Mutating a nanobody against a TonB family protein

The surface our nanobody covers is a strand, a loop and the helix that follows, with hydrophobic side chains lying among acidic ones. It belongs to a TonB family protein from Kordiimonadales.

Here is the target: MSFFKVSGLKHLSALAVAGVLAATTVGVPGAMADVGAWRKAMVKHIIDKHIYPRSAIQQEVEGTAKVRLTIDRAGTIVTYEIVEPTGQAILDETIPQMLDRMNPVPPPPDDVPDSNLTFVLPLSWRLQ

And here is the starting nanobody: EVQLVESGGGLVQAGGSLRLSCVASGIDISNGSMAWYRQPPGNERDWVATIWRESPEYADSVKGRFTVSRDNAKNTLYLQMNSLEPEDTATYYCWDFKGNIWGQGTLVTVSS

A model of the two together, with the target as the first chain:
């Protein structure tokens, strides 16, 4: 009987899942709880989409670039510009590819003001 | 067909000046990030200058001597190179950041 109660609670999750599914069809997907969680999701997203060319690894080429991004509330990259390239063409030419792979980014939470939807993103290539 | 075509390279004496052009066709280079890179003989292709709209940035080695600019009406990127030094000898390439497209390059040779 207590095990059925635990199973019933998991099946009551099905009722919450139905509510979540209704919310997901309205627009729940992509919203984050707070700015800190969103920043962490952004970092993970960038790491997952990073490109380190094999030829750059073989030549031991490292660097850091800065890209200014403007995103919308859905996380779509609306505009981007290169602020500071790595200075190495072999790395710099990967940046447009990485931005295409990153698009869209995790949607920002509502408490990120519109003025903060344009920000500088550092991209780093480092050998371990 | 999308392409970038550089021109204006040549042989010049140290202290001289050249103006490079990069004519774009098949793409609109207005308001996007464009850049100049150069490849000295036997070396890697290195960044020279970037322009976004009207905001230029330069490599330290060329600051004060080179000026990047853009004529949106002609769909053309320029590099004005003054006080040229033998170390500026290289093939110069333009690059369109958004399209990730390189030109074929124009050779600049600076003699002492």
């Amino acid at each position: 009987m207590s095990f059925f109660k635990v199973s019933g609670l998991k099946h009551l999750s099905a009722l919450a899942v139905a509510g979540v599914l209704a919310a997901t069809t309205v627009g729940v997907p992509g919203a984050m709880a707070d700015v800190g969680a969103w920043r962490k999701a952004m970092v993970k997203h960038i790491i997952d989409k990073h490109i380190y060319p094999r030829s750059a690894i073989q030549q031991e080429v490292e660097g850091t670039a800065k890209v200014r991004l403007t995103i919308d509330r859905a996380g779509t990259i609306v505009t981007y510009e290169i602020v500071e390239p790595t200075g190495q063409a072999i790395l710099d030419e990967t940046i447009p590819q990485m931005l295409d792979r990153m698009n869209p980014v995790p949607p920002p939470p509502d408490d990120v003001p519109d003025s903060n939807l344009t920000f500088v993103l550092p991209l780093s290539w480092r050998l371990q | 067909e999308v392409q970038l075509v550089e021109s204006g390279g040549g042989l010049v004496q140290a202290g001289g000046s050249l103006r490079l052009s990069c004519v774009a066709s098949g793409i609109d280079i207005s308001n996007g990030s464009m850049a100049w890179y150069r490849q000295p003989p036997g070396n890697e292709r290195d960044w020279v200058a970037t322009i976004w709209r009207e905001s230029p940035e330069y490599a330290d080695s060329v600051k004060g001597r080179f000026t990047v600019s853009r004529d949106n009406a002609k769909n053309t990127l320029y590099l004005q190179m003054n006080s040229l030094e033998p170390e500026d000898t290289a093939t110069y390439y333009c690059w369109d950041f958004k399209g990730n497209i390189w030109g074929q390059g124009t050779l600049v040779t600076v003699s002492s």

Every structure and binding outcome we will see comes from computation, not measurement. Numbering is sequential along each chain, rather than by an antibody scheme.

The target's strand spans Thr79 to Val83, the loop includes Pro85 and Gly87, and the helix presents residues from Ala89 to Asp100. The nanobody's framework meets the loop and helix, CDR1 and CDR2 face the strand, and CDR3 bridges strand and helix. We compare each mutant with the parent, meaning the best design so far.

1. The S33T, E57T, G99Y form of the binder is predicted to grip the target less tightly. In CDR1, Ser33 hydrogen-bonds to the backbone of target Ile82, which threonine only grazes. Neither Thr57 in CDR2 nor Tyr99 in CDR3 makes lasting contact. The lost bond may matter, but the three mutations cannot be separated.

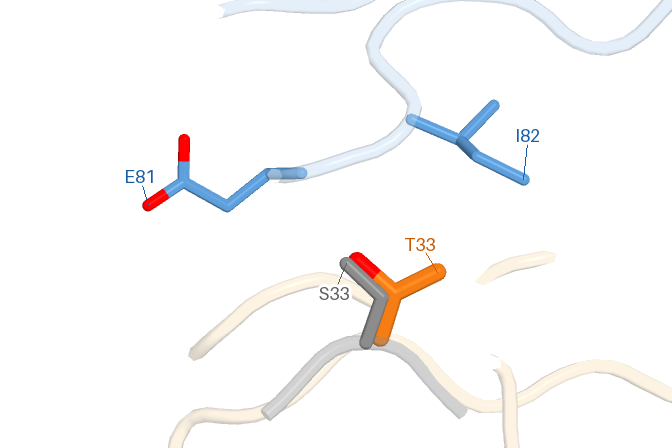
S33T beside target Glu81 and Ile82, with the old side chain gray, the new one orange and the target blue. Each close-up shows one of several predicted models, with close polar atoms joined by dashes; the text follows the consensus of the predictions, so the two can differ.

2. Taken alone, F97Y is expected to bind far less tightly than the parent. Phe97 in CDR3 nestles against target Tyr80, Glu81, Ile82, Ile95, Pro96 and Leu99, while the mutant finds no reliable placement. Perhaps, as this parent sits, the largely hydrophobic patch cannot accommodate a hydroxyl.

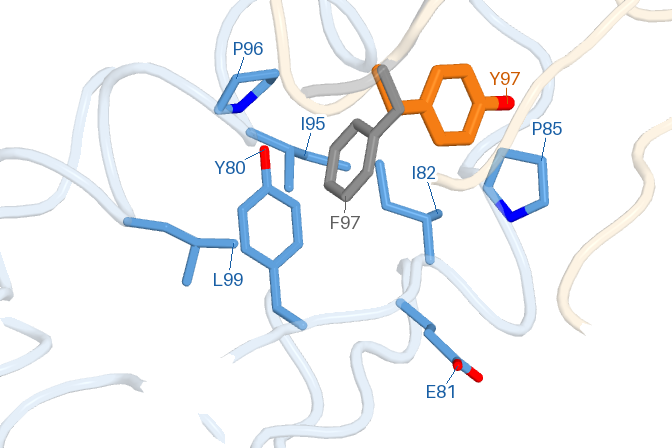
F97Y with target Tyr80, Ile82, Ile95, Pro96 and Leu99.

3. With N100S, the modelled complex stays about as strong. Serine gives up this CDR3 position's hydrogen bond to the backbone of target Glu93 and merely brushes Pro96. Among other shifts, binder Arg53 gains a salt bridge to target Glu81, possibly compensating. We keep the parent.

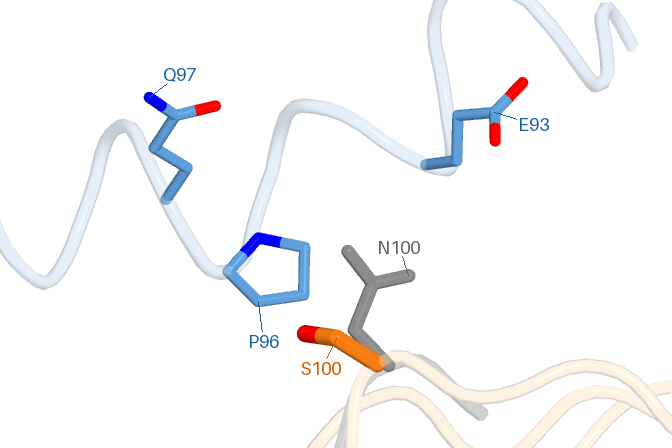
N100S with target Glu93, Pro96 and Gln97.

4. F97P yields a binder predicted to grip far less firmly. Proline makes a backbone hydrogen bond to target Tyr80 and still touches Ile82, but no longer reaches the helix. The missing aromatic bulk is a likely cause.

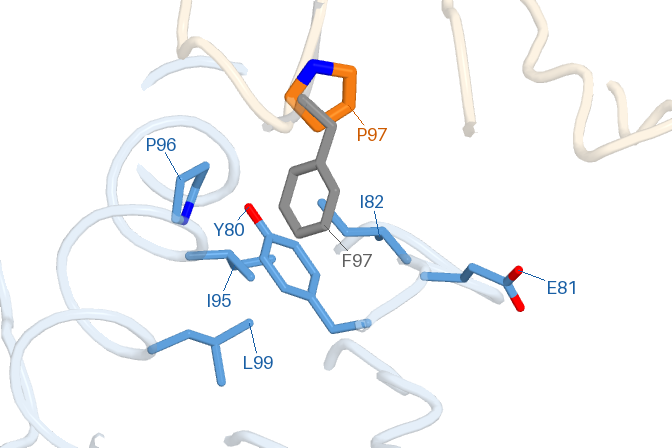
F97P with target Tyr80, Ile82 and Pro96.

5. The S33K, F97I, N100S mutant has a much weaker computed grip. It has no dependable bound structure to inspect. N100S was tolerated alone, so suspicion falls on the long lysine or the lost ring.

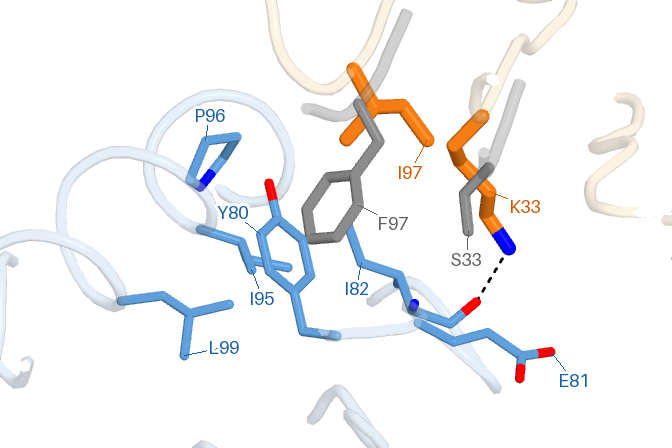
F97I and S33K with target Glu81, Ile82 and Pro96.

6. Taken together, S33I, W95F and F97I are expected to weaken binding greatly. Again the placement is uncertain. The mutations remove Ser33's hydroxyl and shrink two CDR3 side chains, including Trp95, which rests on target Asp92, Glu93 and Pro96. Any of these could be responsible.

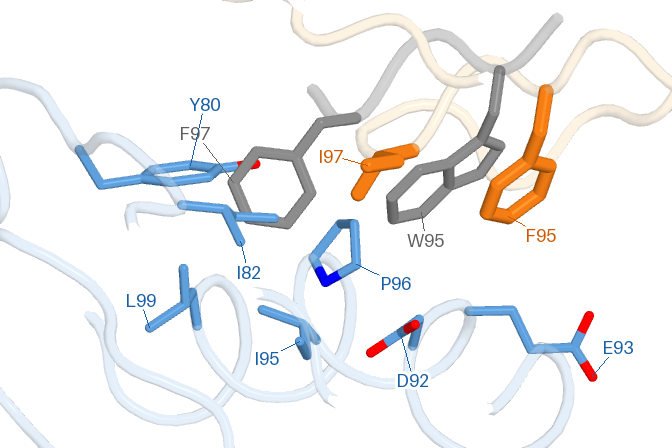
F97I and W95F with target Ile82, Asp92, Glu93 and Pro96.

7. Owing to S33Q, E57K and N100D, the modelled complex weakens. Gln33 keeps the bond to target Ile82, and Lys57 adds one to the backbone of Val83. However, the binder's Asp100 loses the bond to target Glu93, and its Trp52 loses one to Glu81. Adding an acid beside an acidic helix may contribute.

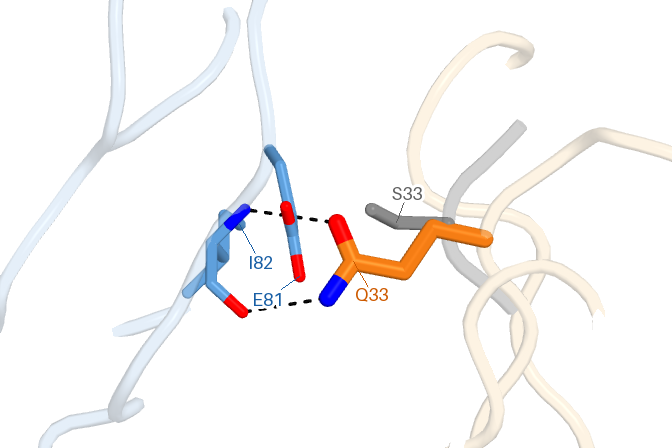
S33Q with target Glu81 and Ile82.

8. K98L yields a binder with a far looser predicted grip. Lys98 in CDR3 lies against target Tyr80, whereas the leucine mutant cannot be placed with confidence. Lysine's long reach or positive charge may be what suits this surface.

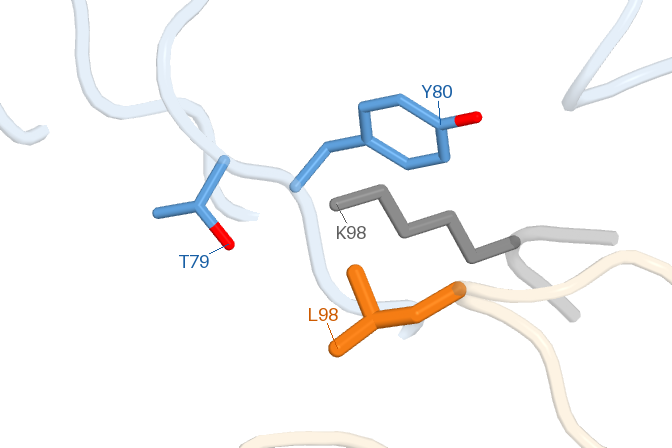
K98L with target Thr79 and Tyr80.

9. The S33N form is computed to hold the target less tightly. Asparagine preserves the bond to the backbone of target Ile82 and adds packing against Glu81 and Ile82, so the contacts do not explain the decline.

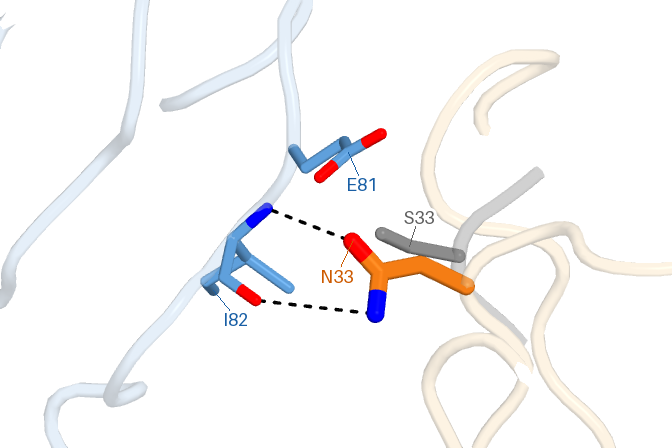
S33N with target Glu81 and Ile82.

10. On its own, E57S is expected to bind more tightly than the parent. Glu57 only skims target Val83, and serine has no persistent partner, but binder Ser33 gains hydrogen bonds to target Glu81. The benefit therefore seems indirect, perhaps from shedding a negative charge. This becomes the parent.

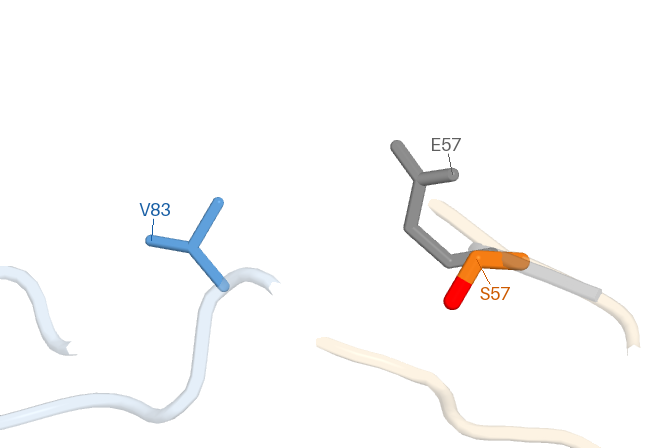
E57S with target Val83.

11. Owing to W52Y, F97W and N100R, the modelled complex strengthens. In CDR2, Tyr52 hydrogen-bonds to target Thr79, where tryptophan bonded to Glu81. Trp97 leaves target Tyr80 and Glu81 and picks up Pro85 and Asp92. Arg100 trades the backbone bond to target Glu93 for a salt bridge with the target's Asp100. Ser33's new bonds disappear. We cannot divide the credit, and all three mutations go forward.

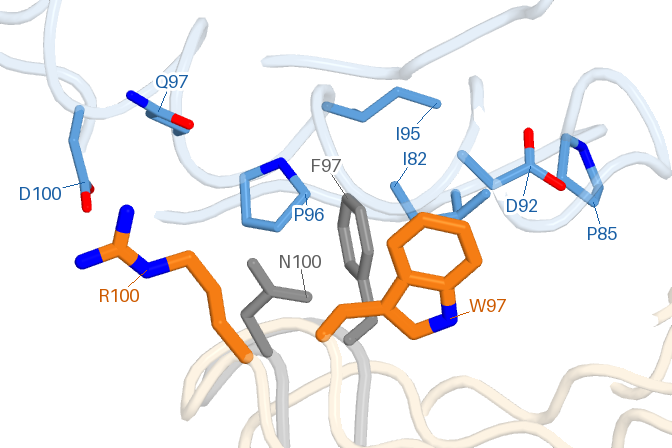
F97W and N100R with target Ile82, Pro85, Asp92, Pro96 and Asp100.

12. R100E yields a binder predicted to grip far less firmly. Glutamate still lies on target Pro96, but the salt bridge is gone, and new hydrogen bonds from binder Trp97 do not make up for it. An acid is presumably repelled by the target's Asp100.

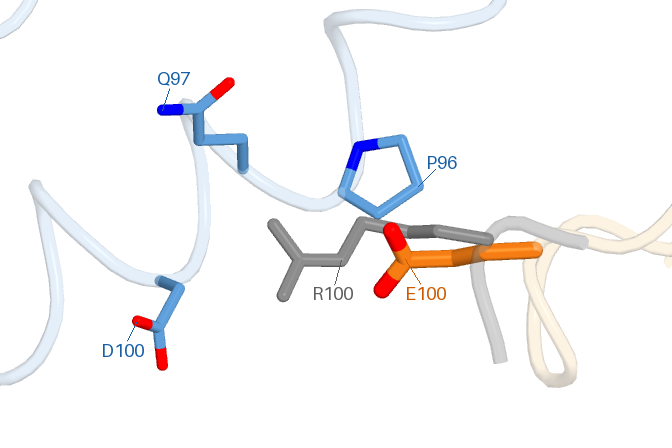
R100E with target Pro96, Gln97 and Asp100.

13. The Y52L form has a much looser computed hold. Leucine keeps contact with target Glu81 but loses Tyr80 and the hydrogen bond to Thr79, while binder Ser33 lets go of Ile82. Binder Arg53 pairs with Glu81, yet tyrosine's reach and hydroxyl appear to be worth more.

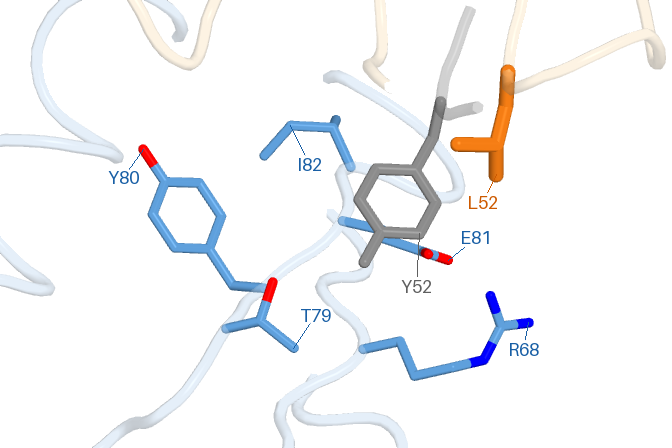
Y52L with target Thr79, Tyr80 and Glu81.

14. Taken together, Y52R, W95K and W97Y are expected to bind far less tightly. No trustworthy complex emerges. Two aromatic contacts, on the target's strand and at its Glu93, give way to flexible cations while a third ring changes, so we cannot name one cause.

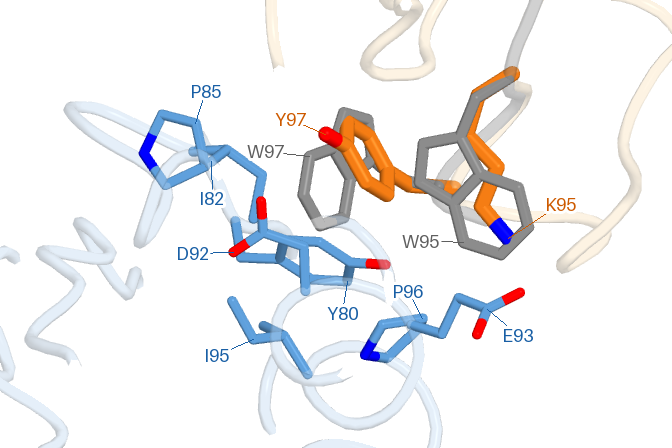
W97Y and W95K, laid onto the earlier design's pose, with target Ile82, Glu93 and Pro96.

15. With Y52L, W97Y and R100N, the modelled complex weakens sharply. The bond to target Thr79 and the bridge to target Asp100 both vanish, and binder Arg53 nears the like charge of target Arg68. Tyr97 touches target Ile82 and makes a backbone bond to Tyr80. Y52L was costly alone, so this says little about the other two.

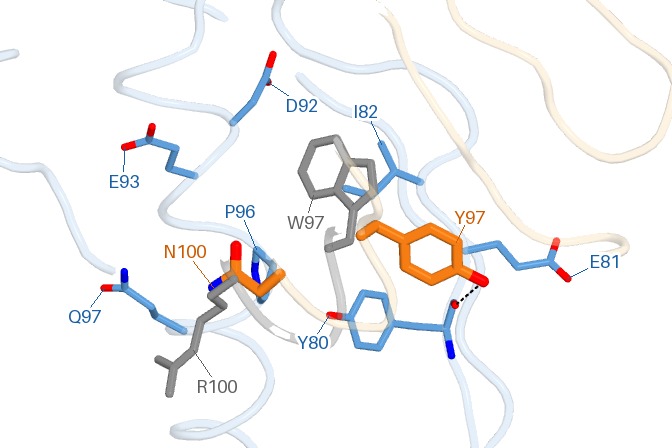
W97Y and R100N with target Tyr80, Ile82 and Pro96.

16. Y52V yields a binder predicted to grip less firmly. Like leucine, valine retains target Glu81 but loses Thr79 and Tyr80, again suggesting that tyrosine's long, polar ring matters. Its penalty is milder than leucine's, possibly because binder Ser33 keeps its bond.

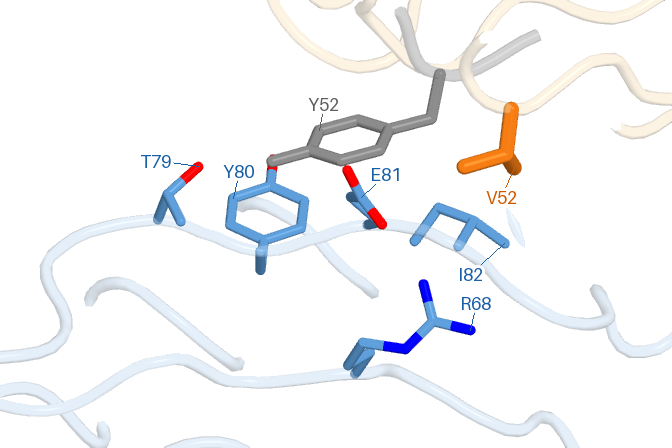
Y52V with target Thr79, Tyr80 and Glu81.

17. The W97Y form is computed to grip more tightly. Tyrosine keeps target Ile82 and Pro96 while giving up Pro85, Asp92 and Ile95, and binder Trp95 settles onto Pro96. The smaller ring may let its neighbor fit better. Recall that tyrosine fared badly here in the starting design, so its effect apparently depends on the mutations since acquired. This is our new parent.

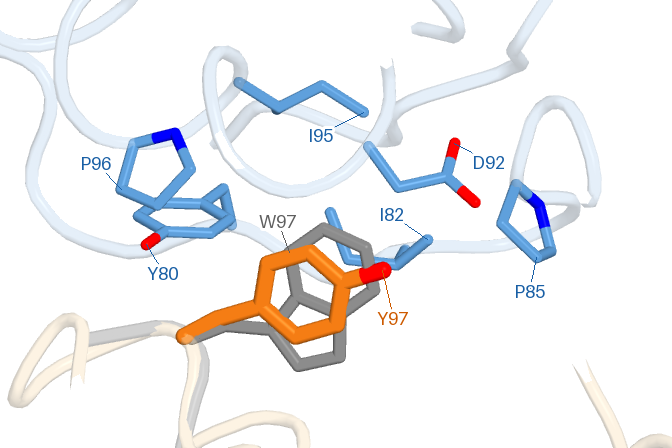
W97Y with target Ile82, Pro85, Asp92, Ile95 and Pro96.

18. Taken alone, R100N is expected to bind far less tightly. Arginine lies along target Pro96 and Gln97 and pairs with the target's Asp100; restoring asparagine leaves no convincing placement. This parent seems to depend on that long, positive side chain.

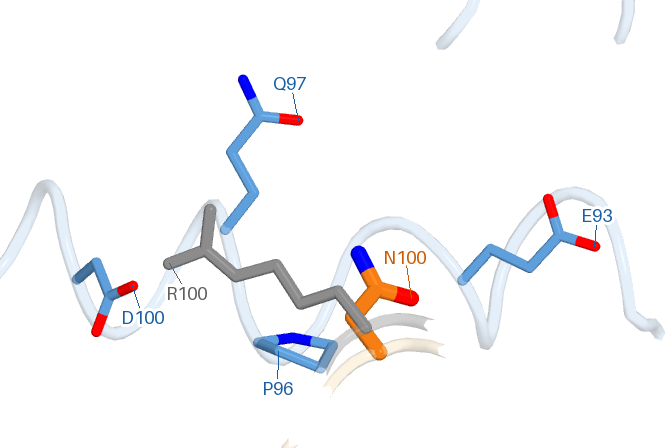
R100N with target Pro96, Gln97 and Asp100.

19. Owing to S33G, Y52F and S57Y, the modelled complex weakens greatly. The binder shifts: Gly33 loses target Ile82, Phe52 moves onto it with no bond to Thr79, and Tyr57 finds no stable partner. Binder Trp95 also leaves target Pro96. The two missing hydroxyls at 33 and 52 are plausible, though unseparated, causes.

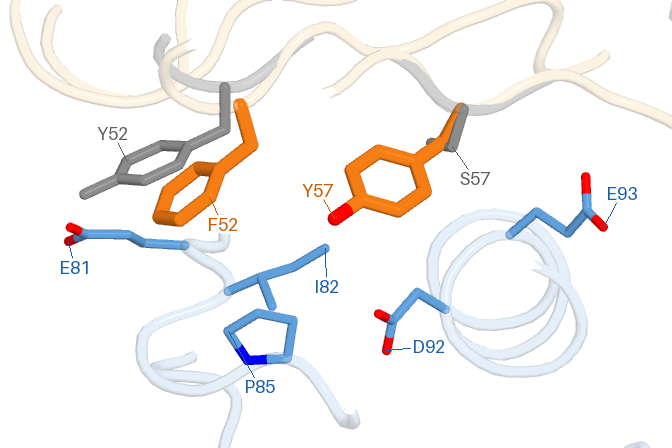
Y52F and S57Y, with the old binder laid onto the new pose, near target Glu81, Ile82 and Pro85.

The best design, then, is mutant 17, carrying W52Y, E57S, F97Y and N100R. Its interface is confidently modelled, and it is predicted to bind far better than the start.

Here is its sequence: EVQLVESGGGLVQAGGSLRLSCVASGIDISNGSMAWYRQPPGNERDWVATIYRESPSYADSVKGRFTVSRDNAKNTLYLQMNSLEPEDTATYYCWDYKGRIWGQGTLVTVSS

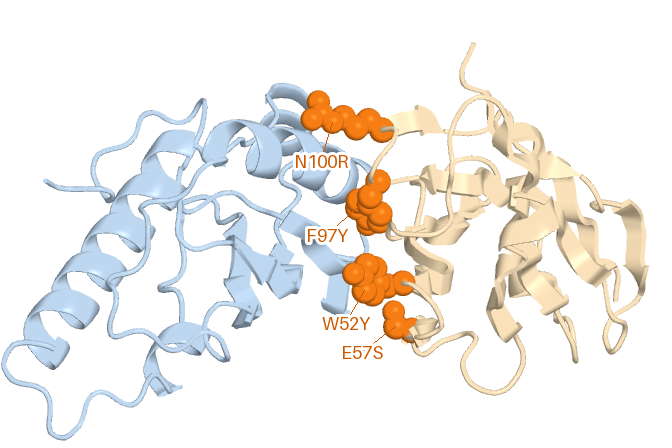
The final complex, with the target pale blue, the binder pale orange and side chains that differ from the start as orange spheres.

So what does this target want? Along its strand, the predictions favor a small serine at binder position 33, bonding to the backbone of Ile82, and a tyrosine at 52, reaching Thr79. At binder position 57, serine is preferred to glutamate. Toward the helix, they favor tryptophan at 95, an aromatic ring at 97 spanning target Ile82 and Pro96, and arginine at 100 paired with the target's Asp100. Tyrosine is best at 97 only in the later background. The binder's Tyr37, Arg45, Trp47 and Trp102 hold the loop and the start of the helix, though none was varied.

The predictions argue against enlarging binder residue 33, placing leucine or valine at 52, losing the ring at 97, replacing Lys98 with leucine, or giving up Arg100's positive charge.